# A nanobody meets a nucleotidyltransferase, loop by loop

A methionine lies at the heart of this site, on a helix that all three binding loops of the starting nanobody reach. It belongs to our target, a polymerase beta nucleotidyltransferase domain-containing protein from candidate division TM6 bacterium GW2011_GWF2_30_66.

Target sequence: MSLKPEYKEKILGILTVLFPTAKIYLFGSRAGDKHGEMSDIDIAIEDITEIEPRRMGEAKNMLGESLIPYKIDIVNFHKVSKEMQYFIKKDGILWKS

Starting nanobody: QVQLVETGGGLVQPGGSLKLSCAASGSLFRFSSFGWYRQAPGKQRELVATMTILGETTSEDSVKGRFTISRDNAKNTVYLQMNSLKPEDTAVYYCNAEDQLEPGVEYWGQGTQVTVSS

In silico complex, binder last:
Amino acid sequence: MSLKPEYKEKILGILTVLFPTAKIYLFGSRAGDKHGEMSDIDIAIEDITEIEPRRMGEAKNMLGESLIPYKIDIVNFHKVSKEMQYFIKKDGILWKS
Amino acid sequence: QVQLVETGGGLVQPGGSLKLSCAASGSLFRFSSFGWYRQAPGKQRELVATMTILGETTSEDSVKGRFTISRDNAKNTVYLQMNSLKPEDTAVYYCNAEDQLEPGVEYWGQGTQVTVSS
Repeated sequence: MSLKPEYKEKILGILTVLFPTAKIYLFGSRAGDKHGEMSDIDIAIEDITEIEPRRMGEAKNMLGESLIPYKIDIVNFHKVSKEMQYFIKKDGILWKS
Repeated sequence: QVQLVETGGGLVQPGGSLKLSCAASGSLFRFSSFGWYRQAPGKQRELVATMTILGETTSEDSVKGRFTISRDNAKNTVYLQMNSLKPEDTAVYYCNAEDQLEPGVEYWGQGTQVTVSS
């Protein structure tokens, strides 16, 4: 992982307020060994309860206003394919349990 | 709008080889599984080879050992290497991408003709 610690802390600060019981994963190119500095930040949110679409929208808005200089994509872990769930758990990085 | 573009088809003699390319947009390439399909005249489209987002590949029995699916991450391109071609491999070959972030969403290219003829 090559993301600056202050960006991780800011992202987690926002997401923990909105999803206090969720597991949070980094996945995609930034979770692997080979990525560019301008790669997107891909984050999966695995909550024990169903995540309302408006709560996801609120999270996207707050992350967009965070001044982090990268595109941050968040997805609901339970709404992606089973193949993608396996990929996230296998190759992703657990940021918060 | 997502674009898949197949190239590399053509006319080849039995026993020959061709390499098909499927160029995908960067966002689609990252989190899709890919497949190559073919459709001969008057027949249903059939699966030939697949690749998961983990890079695990399969080939169907009819082409096993002759066709190999692969990828080039720098070019956002998936390939089908076709060796030891036979007349029964004659078909239009299609690239398919299944979006793993949005299950049920898939994309198809327009196809490239492969003709194996003496």

The structures here are models, so every effect on binding is a prediction rather than a measurement. Residues are numbered sequentially along each chain, without an antibody scheme.

That methionine is M84, and its helical neighbours include E83, Y86 and F87. Nearby are the target's loop residues F27, G28, V80 and S81, and its acidic D40, D42 and D73. All mutations are in the nanobody, each made on the best version so far, the working design.

## CDR2 and the target's aromatic rings

Problem: L54 in CDR2 rests against the target's Y86 and F87. What happens when L54G removes its side chain?

Solution: Predicted affinity is higher, and this mutant becomes the working design. G54 only grazes F87, so contacts do not explain the gain.

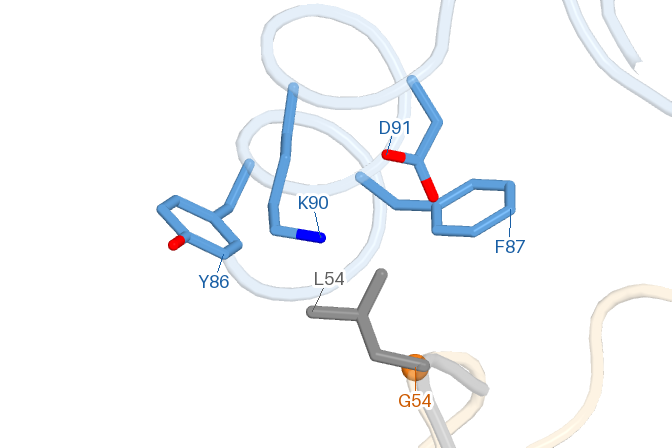
L54G beside the target's Y86 and F87, with the old side chain gray, the new residue orange and the target blue. Each close-up shows one of several predicted models, with close polar atoms joined by dashes; the text counts only contacts that most of the models share.

Problem: F31 in CDR1 lies against the target's F27, G28, D42 and M84, while T52 in CDR2 meets E83. How do F31Y and T52N fare?

Solution: Predicted binding is about the same, so neither is kept. Y31 adds a hydrogen bond to D42, but N52 hardly reaches E83 and the nanobody's R30 loses its salt bridge to D40. These effects may cancel.

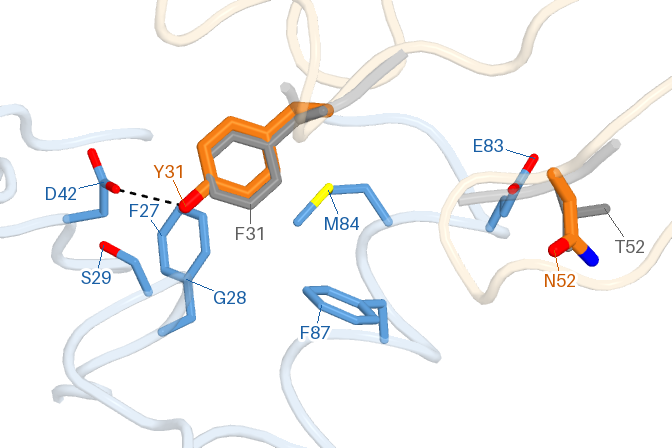
F31Y and T52N with the target's F27, D42, E83 and M84.

## The loops around M84

Problem: T52 touches the target's E83, and I53 contacts E83, M84 and F87, with a backbone hydrogen bond to E83. In CDR3, L101 meets M84 and P103 meets V80 and S81. What comes of T52N, I53L, L101A and P103A?

Solution: The mutant is far less likely to bind, by the model, and is dropped. It has no reliable docked position. Reshaping CDR2 while trimming CDR3 may remove too much nonpolar contact.

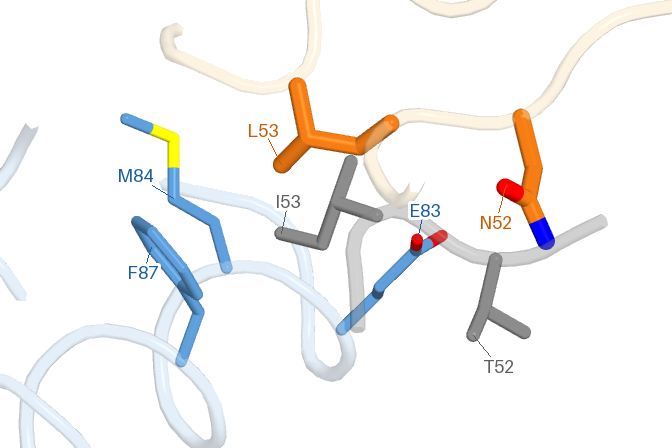
I53L and T52N near the target's E83, M84 and F87.

Problem: L28 has no steady partner, while F31 and I53 share the target's M84 and P103 covers V80 and S81. What about L28V, F31L, I53L and P103L?

Solution: Predicted affinity is much lower, with no convincing complex, and the working design stands. Every replacement is hydrophobic, which suggests that shape matters too.

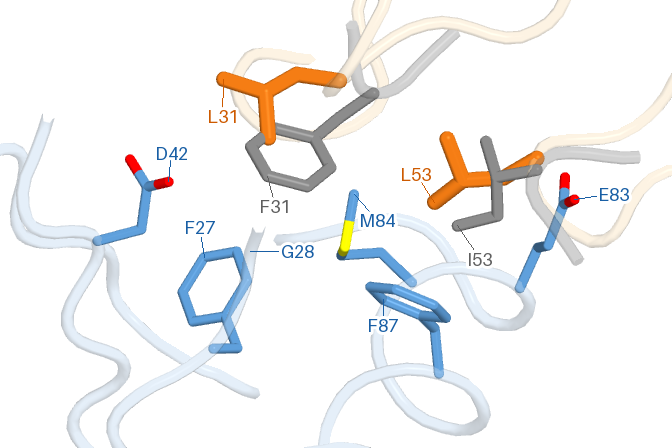
I53L and F31L with the target's F27, M84 and F87.

## CDR1 and the acidic patch

Problem: L28 and E56 lack steady contacts, F31 sits against the target's F27, G28, D42 and M84, and G54 skims F87. What do L28K, F31Y, G54L and E56D do?

Solution: Together they are predicted to strengthen binding, and all enter the working design. K28 forms salt bridges with D40, D42 and D73, while R30 loses its bridges to D40 and D42. Y31 hydrogen-bonds to D42 and reaches F87, the restored L54 rejoins Y86 and F87, and D56 has no steady partner. Lysine and a hydroxyl both suit carboxylates, but no single mutation can take the credit.

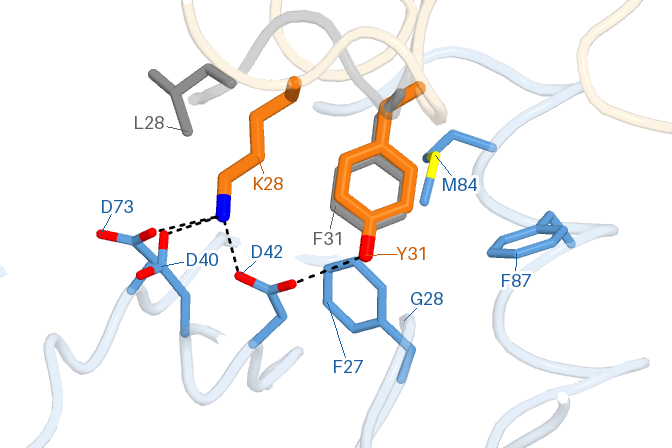
F31Y and L28K with the target's D40, D42, D73 and F87.

## CDR3 and its surroundings

Problem: T52 leans on the target's E83. Q100 hydrogen-bonds to S81 through backbone and side chain, and touches E83 and M84. What follows from T52A and Q100F?

Solution: The pair is predicted to weaken binding sharply and is discarded. The model cannot place it with confidence. Phenylalanine cannot make glutamine's side-chain hydrogen bond, a plausible cause, though T52A may contribute.

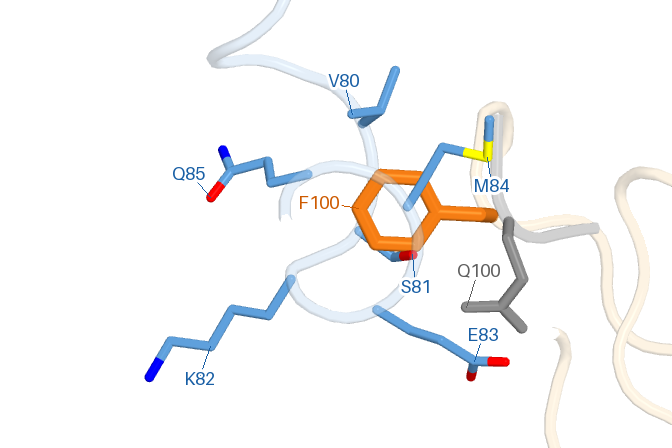
Q100F laid onto the earlier design's pose, near the target's S81, E83 and M84.

Problem: Neither S32 in CDR1 nor D99 in CDR3 steadily touches the target. Do S32Y and D99S matter?

Solution: This mutant is more likely to bind, by the model, and becomes the working design. The new residues make no steady contact either, leaving the gain unexplained. Loop shape, or less negative charge near an acidic site, could be involved.

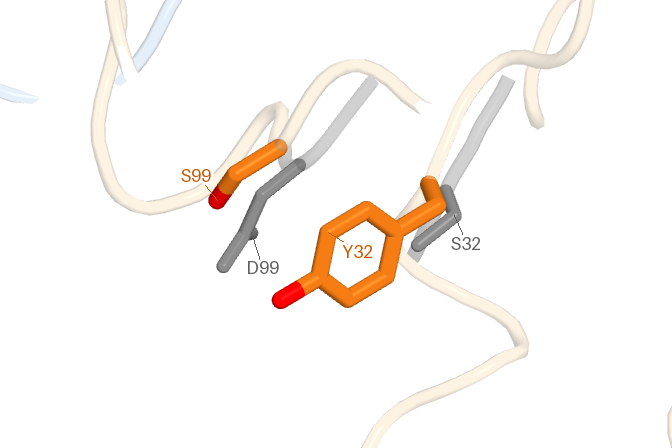
S32Y and D99S, with no target residue close enough to draw.

## Around E83 and G28

Problem: R30 now lies against the target's G28, and I53 spans E83, M84 and F87. What is the effect of R30T and I53V?

Solution: Predicted affinity falls steeply, so both are set aside. T30 has no steady contact, and V53 touches only E83, without the backbone hydrogen bond. Neighbouring contacts also shift. Valine may be too short to reach M84 and F87.

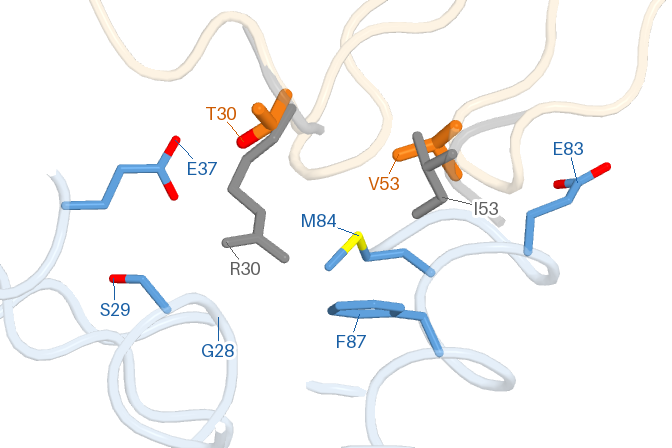
I53V and R30T with the target's G28, E83, M84 and F87.

Problem: T52 sits against the target's E83. How does T52H alone perform?

Solution: It is predicted to weaken binding greatly and is not kept. H52 loses E83, and I53 loses both its hydrogen bond and its hold on M84 and F87. The bulkier ring probably displaces the loop.

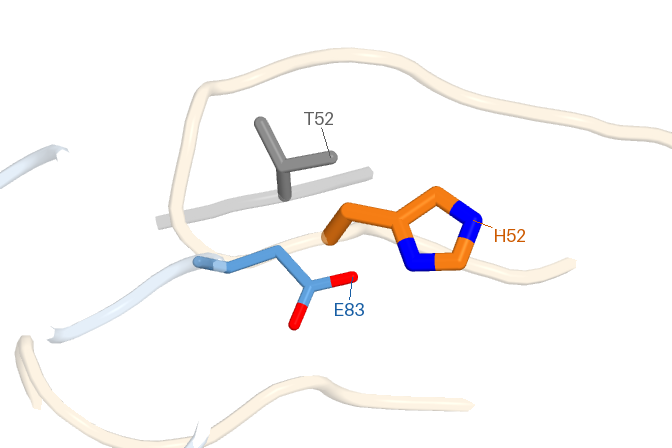
T52H beside the target's E83.

Problem: R30 touches the target's G28, Y31 bonds to D42, I53 meets M84 and F87, and P103 lies along K79, V80 and S81. What do R30V, Y31H, I53T and P103G bring?

Solution: By the model, binding is far less likely, and the mutant is dropped. No dependable complex emerges. Less nonpolar surface and a floppier CDR3 could both contribute.

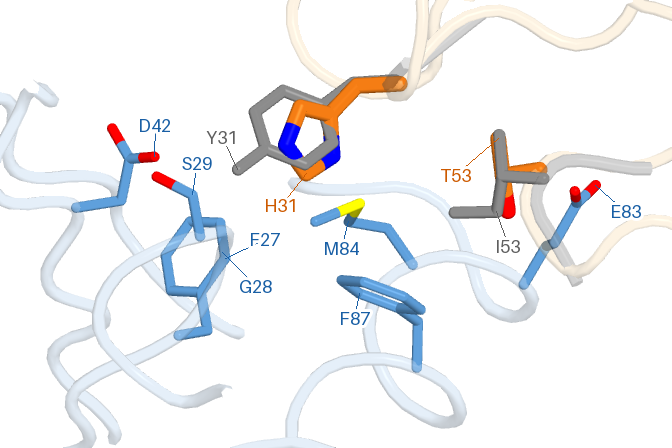
Y31H and I53T laid onto the earlier design's pose, near the target's D42, M84 and F87.

Problem: R30 rests on the target's G28. What does R30L do by itself?

Solution: Predicted affinity is essentially unchanged, and R30 stays. L30 brushes S29, and P103 loses K79. Arginine's charge seems dispensable here, so position 30 is the weaker suspect in the R30T and R30V mutants.

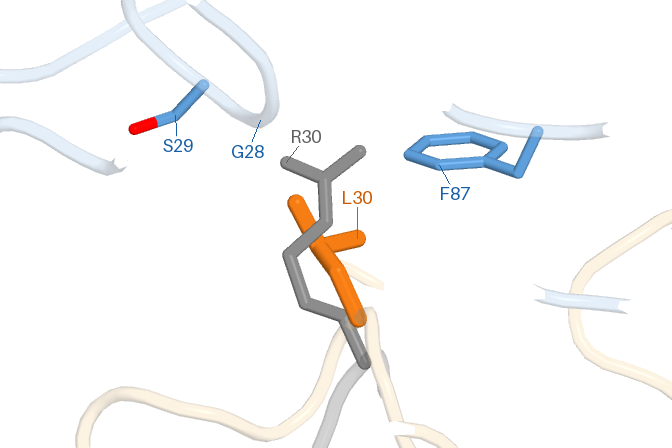
R30L with the target's G28, S29 and F87.

Problem: S33 in CDR1 just reaches the target's E83, while I53 contacts E83, M84 and F87. How do S33I and I53D turn out?

Solution: Predicted affinity is far lower, without a trustworthy binding position, and neither is retained. Aspartate would put negative charge beside E83 and against nonpolar side chains, a likely mismatch, although S33I may share the blame.

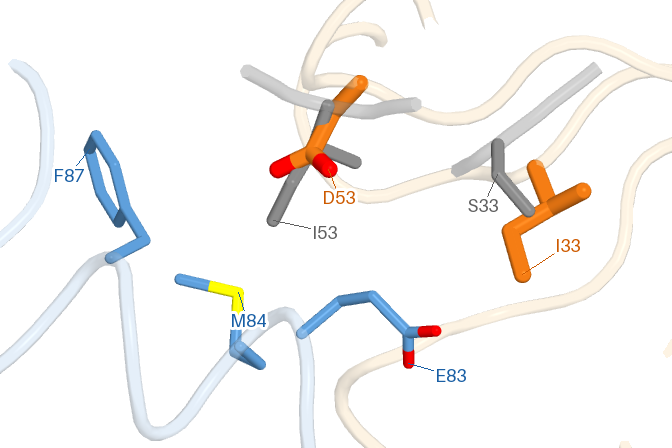
I53D and S33I near the target's E83, M84 and F87.

## The CDR1 and CDR3 flanks

Problem: K28 now only grazes the target's D73, as S33 does E83. Y31 bonds to D42, and P103 covers K79, V80 and S81. What about K28P, Y31F, S33R and P103A?

Solution: The set is predicted to weaken binding severely and is left behind. Its docking is too uncertain to read. Earlier working designs had phenylalanine at 31, so the other mutations seem likelier causes.

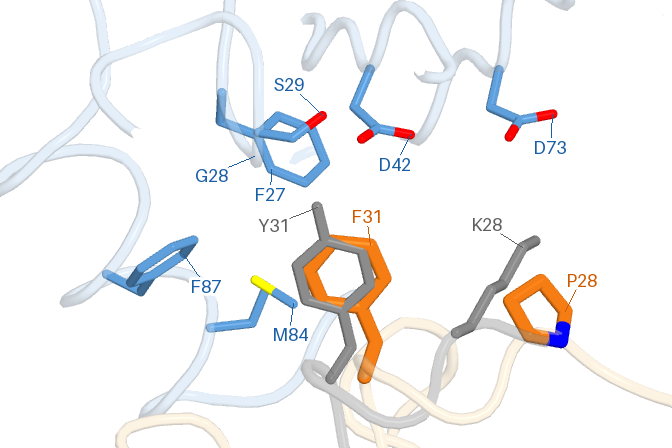
Y31F and K28P with the target's F27, D42, D73 and M84.

Problem: R30 meets the target's G28, Y31 contacts F27, D42, M84 and F87, S33 skims E83, and L54 lies on Y86 and F87. What results from R30K, Y31N, S33T and L54I?

Solution: This mutant is much less likely to bind, by the model, and is not adopted. N31 retains only M84, K30 has no steady partner, and T33 and I54 make only glancing contacts. Losing the aromatic ring may be the main cost.

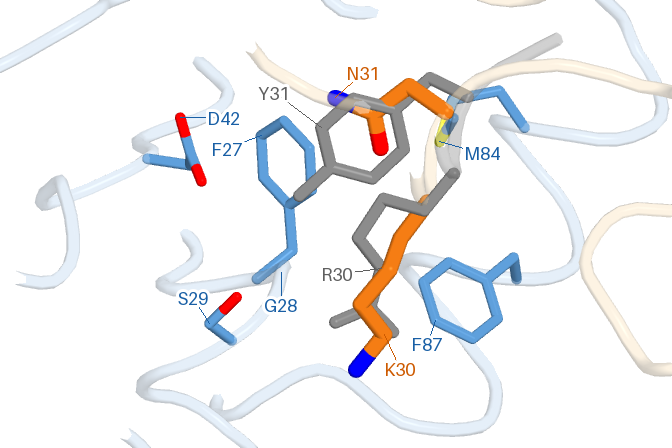
Y31N and R30K with the target's F27, G28, D42 and M84.

Problem: P103 sits along the target's K79, V80 and S81. What does P103Y do?

Solution: Predicted affinity drops dramatically, so proline stays. The model finds no secure placement. Proline's compact ring probably fits this surface while holding CDR3 in shape.

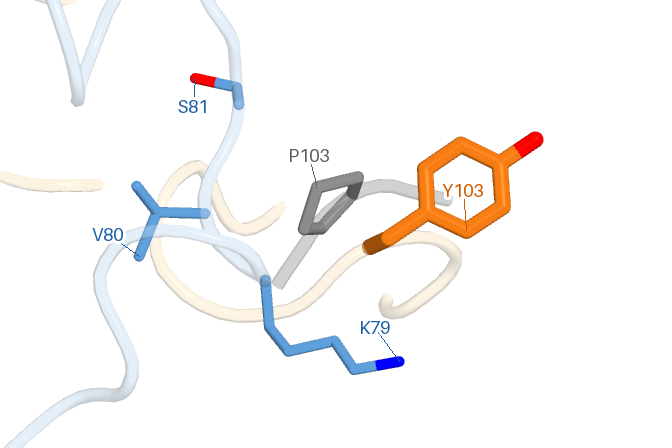
P103Y beside the target's K79, V80 and S81.

Problem: Y31 touches the target's F27, M84 and F87 and hydrogen-bonds to D42. How does Y31N fare alone?

Solution: It is predicted to weaken binding substantially and is rejected. N31 again keeps only M84, while T52 loses E83 and I53 loses F87 and its hydrogen bond. The ring apparently helps seat CDR2 as well.

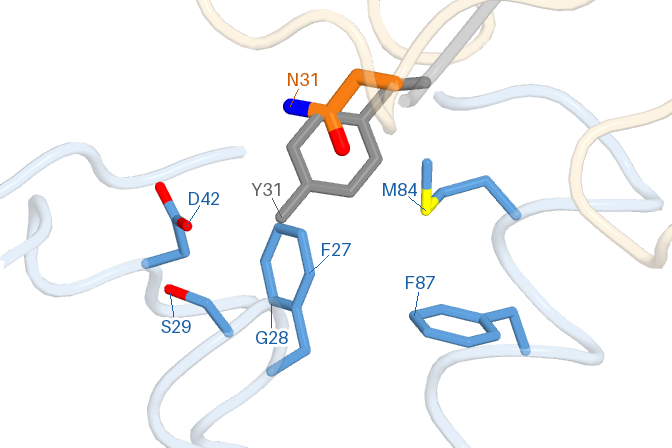
Y31N with the target's F27, D42, M84 and F87.

## What this target wants

The best design carries L28K, F31Y, S32Y, E56D and D99S, with leucine back at 54. Its predicted affinity is far higher than at the start, though the modelled interface is only moderately confident.

Final nanobody: QVQLVETGGGLVQPGGSLKLSCAASGSKFRYYSFGWYRQAPGKQRELVATMTILGDTTSEDSVKGRFTISRDNAKNTVYLQMNSLKPEDTAVYYCNAESQLEPGVEYWGQGTQVTVSS

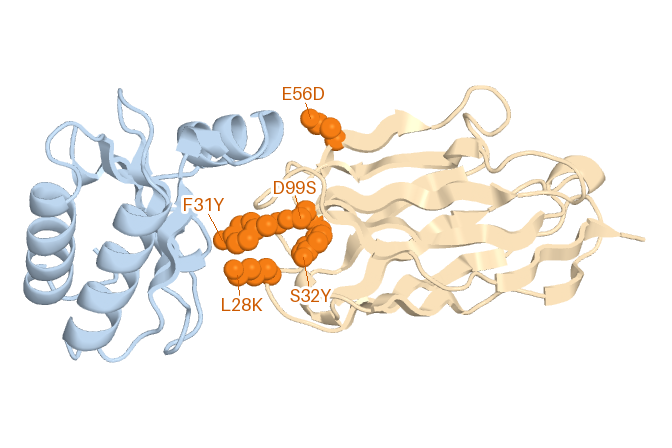
The final complex, with the target pale blue, the nanobody pale orange and side chains that differ from the start as orange spheres.

The predictions favor surrounding the target's M84 with well-fitted side chains. Nanobody position 31 wants an aromatic ring, with tyrosine also able to bond to D42. Position 52 suits a small residue such as threonine beside E83, and position 103 wants proline against K79, V80 and S81.

The models also favor isoleucine at 53 against M84 and F87, glutamine at 100 bonding to S81, and leucine at 101 on M84, although these were only changed alongside other residues. Lysine at 28 suits the acidic patch, but its salt bridges do not persist in the final model. Position 30 tolerates leucine, and position 54 can be leucine or glycine.

The clearest things to avoid, by the model, are asparagine at 31, histidine at 52 and tyrosine at 103. Be wary, too, of reshaping position 53 or making it polar.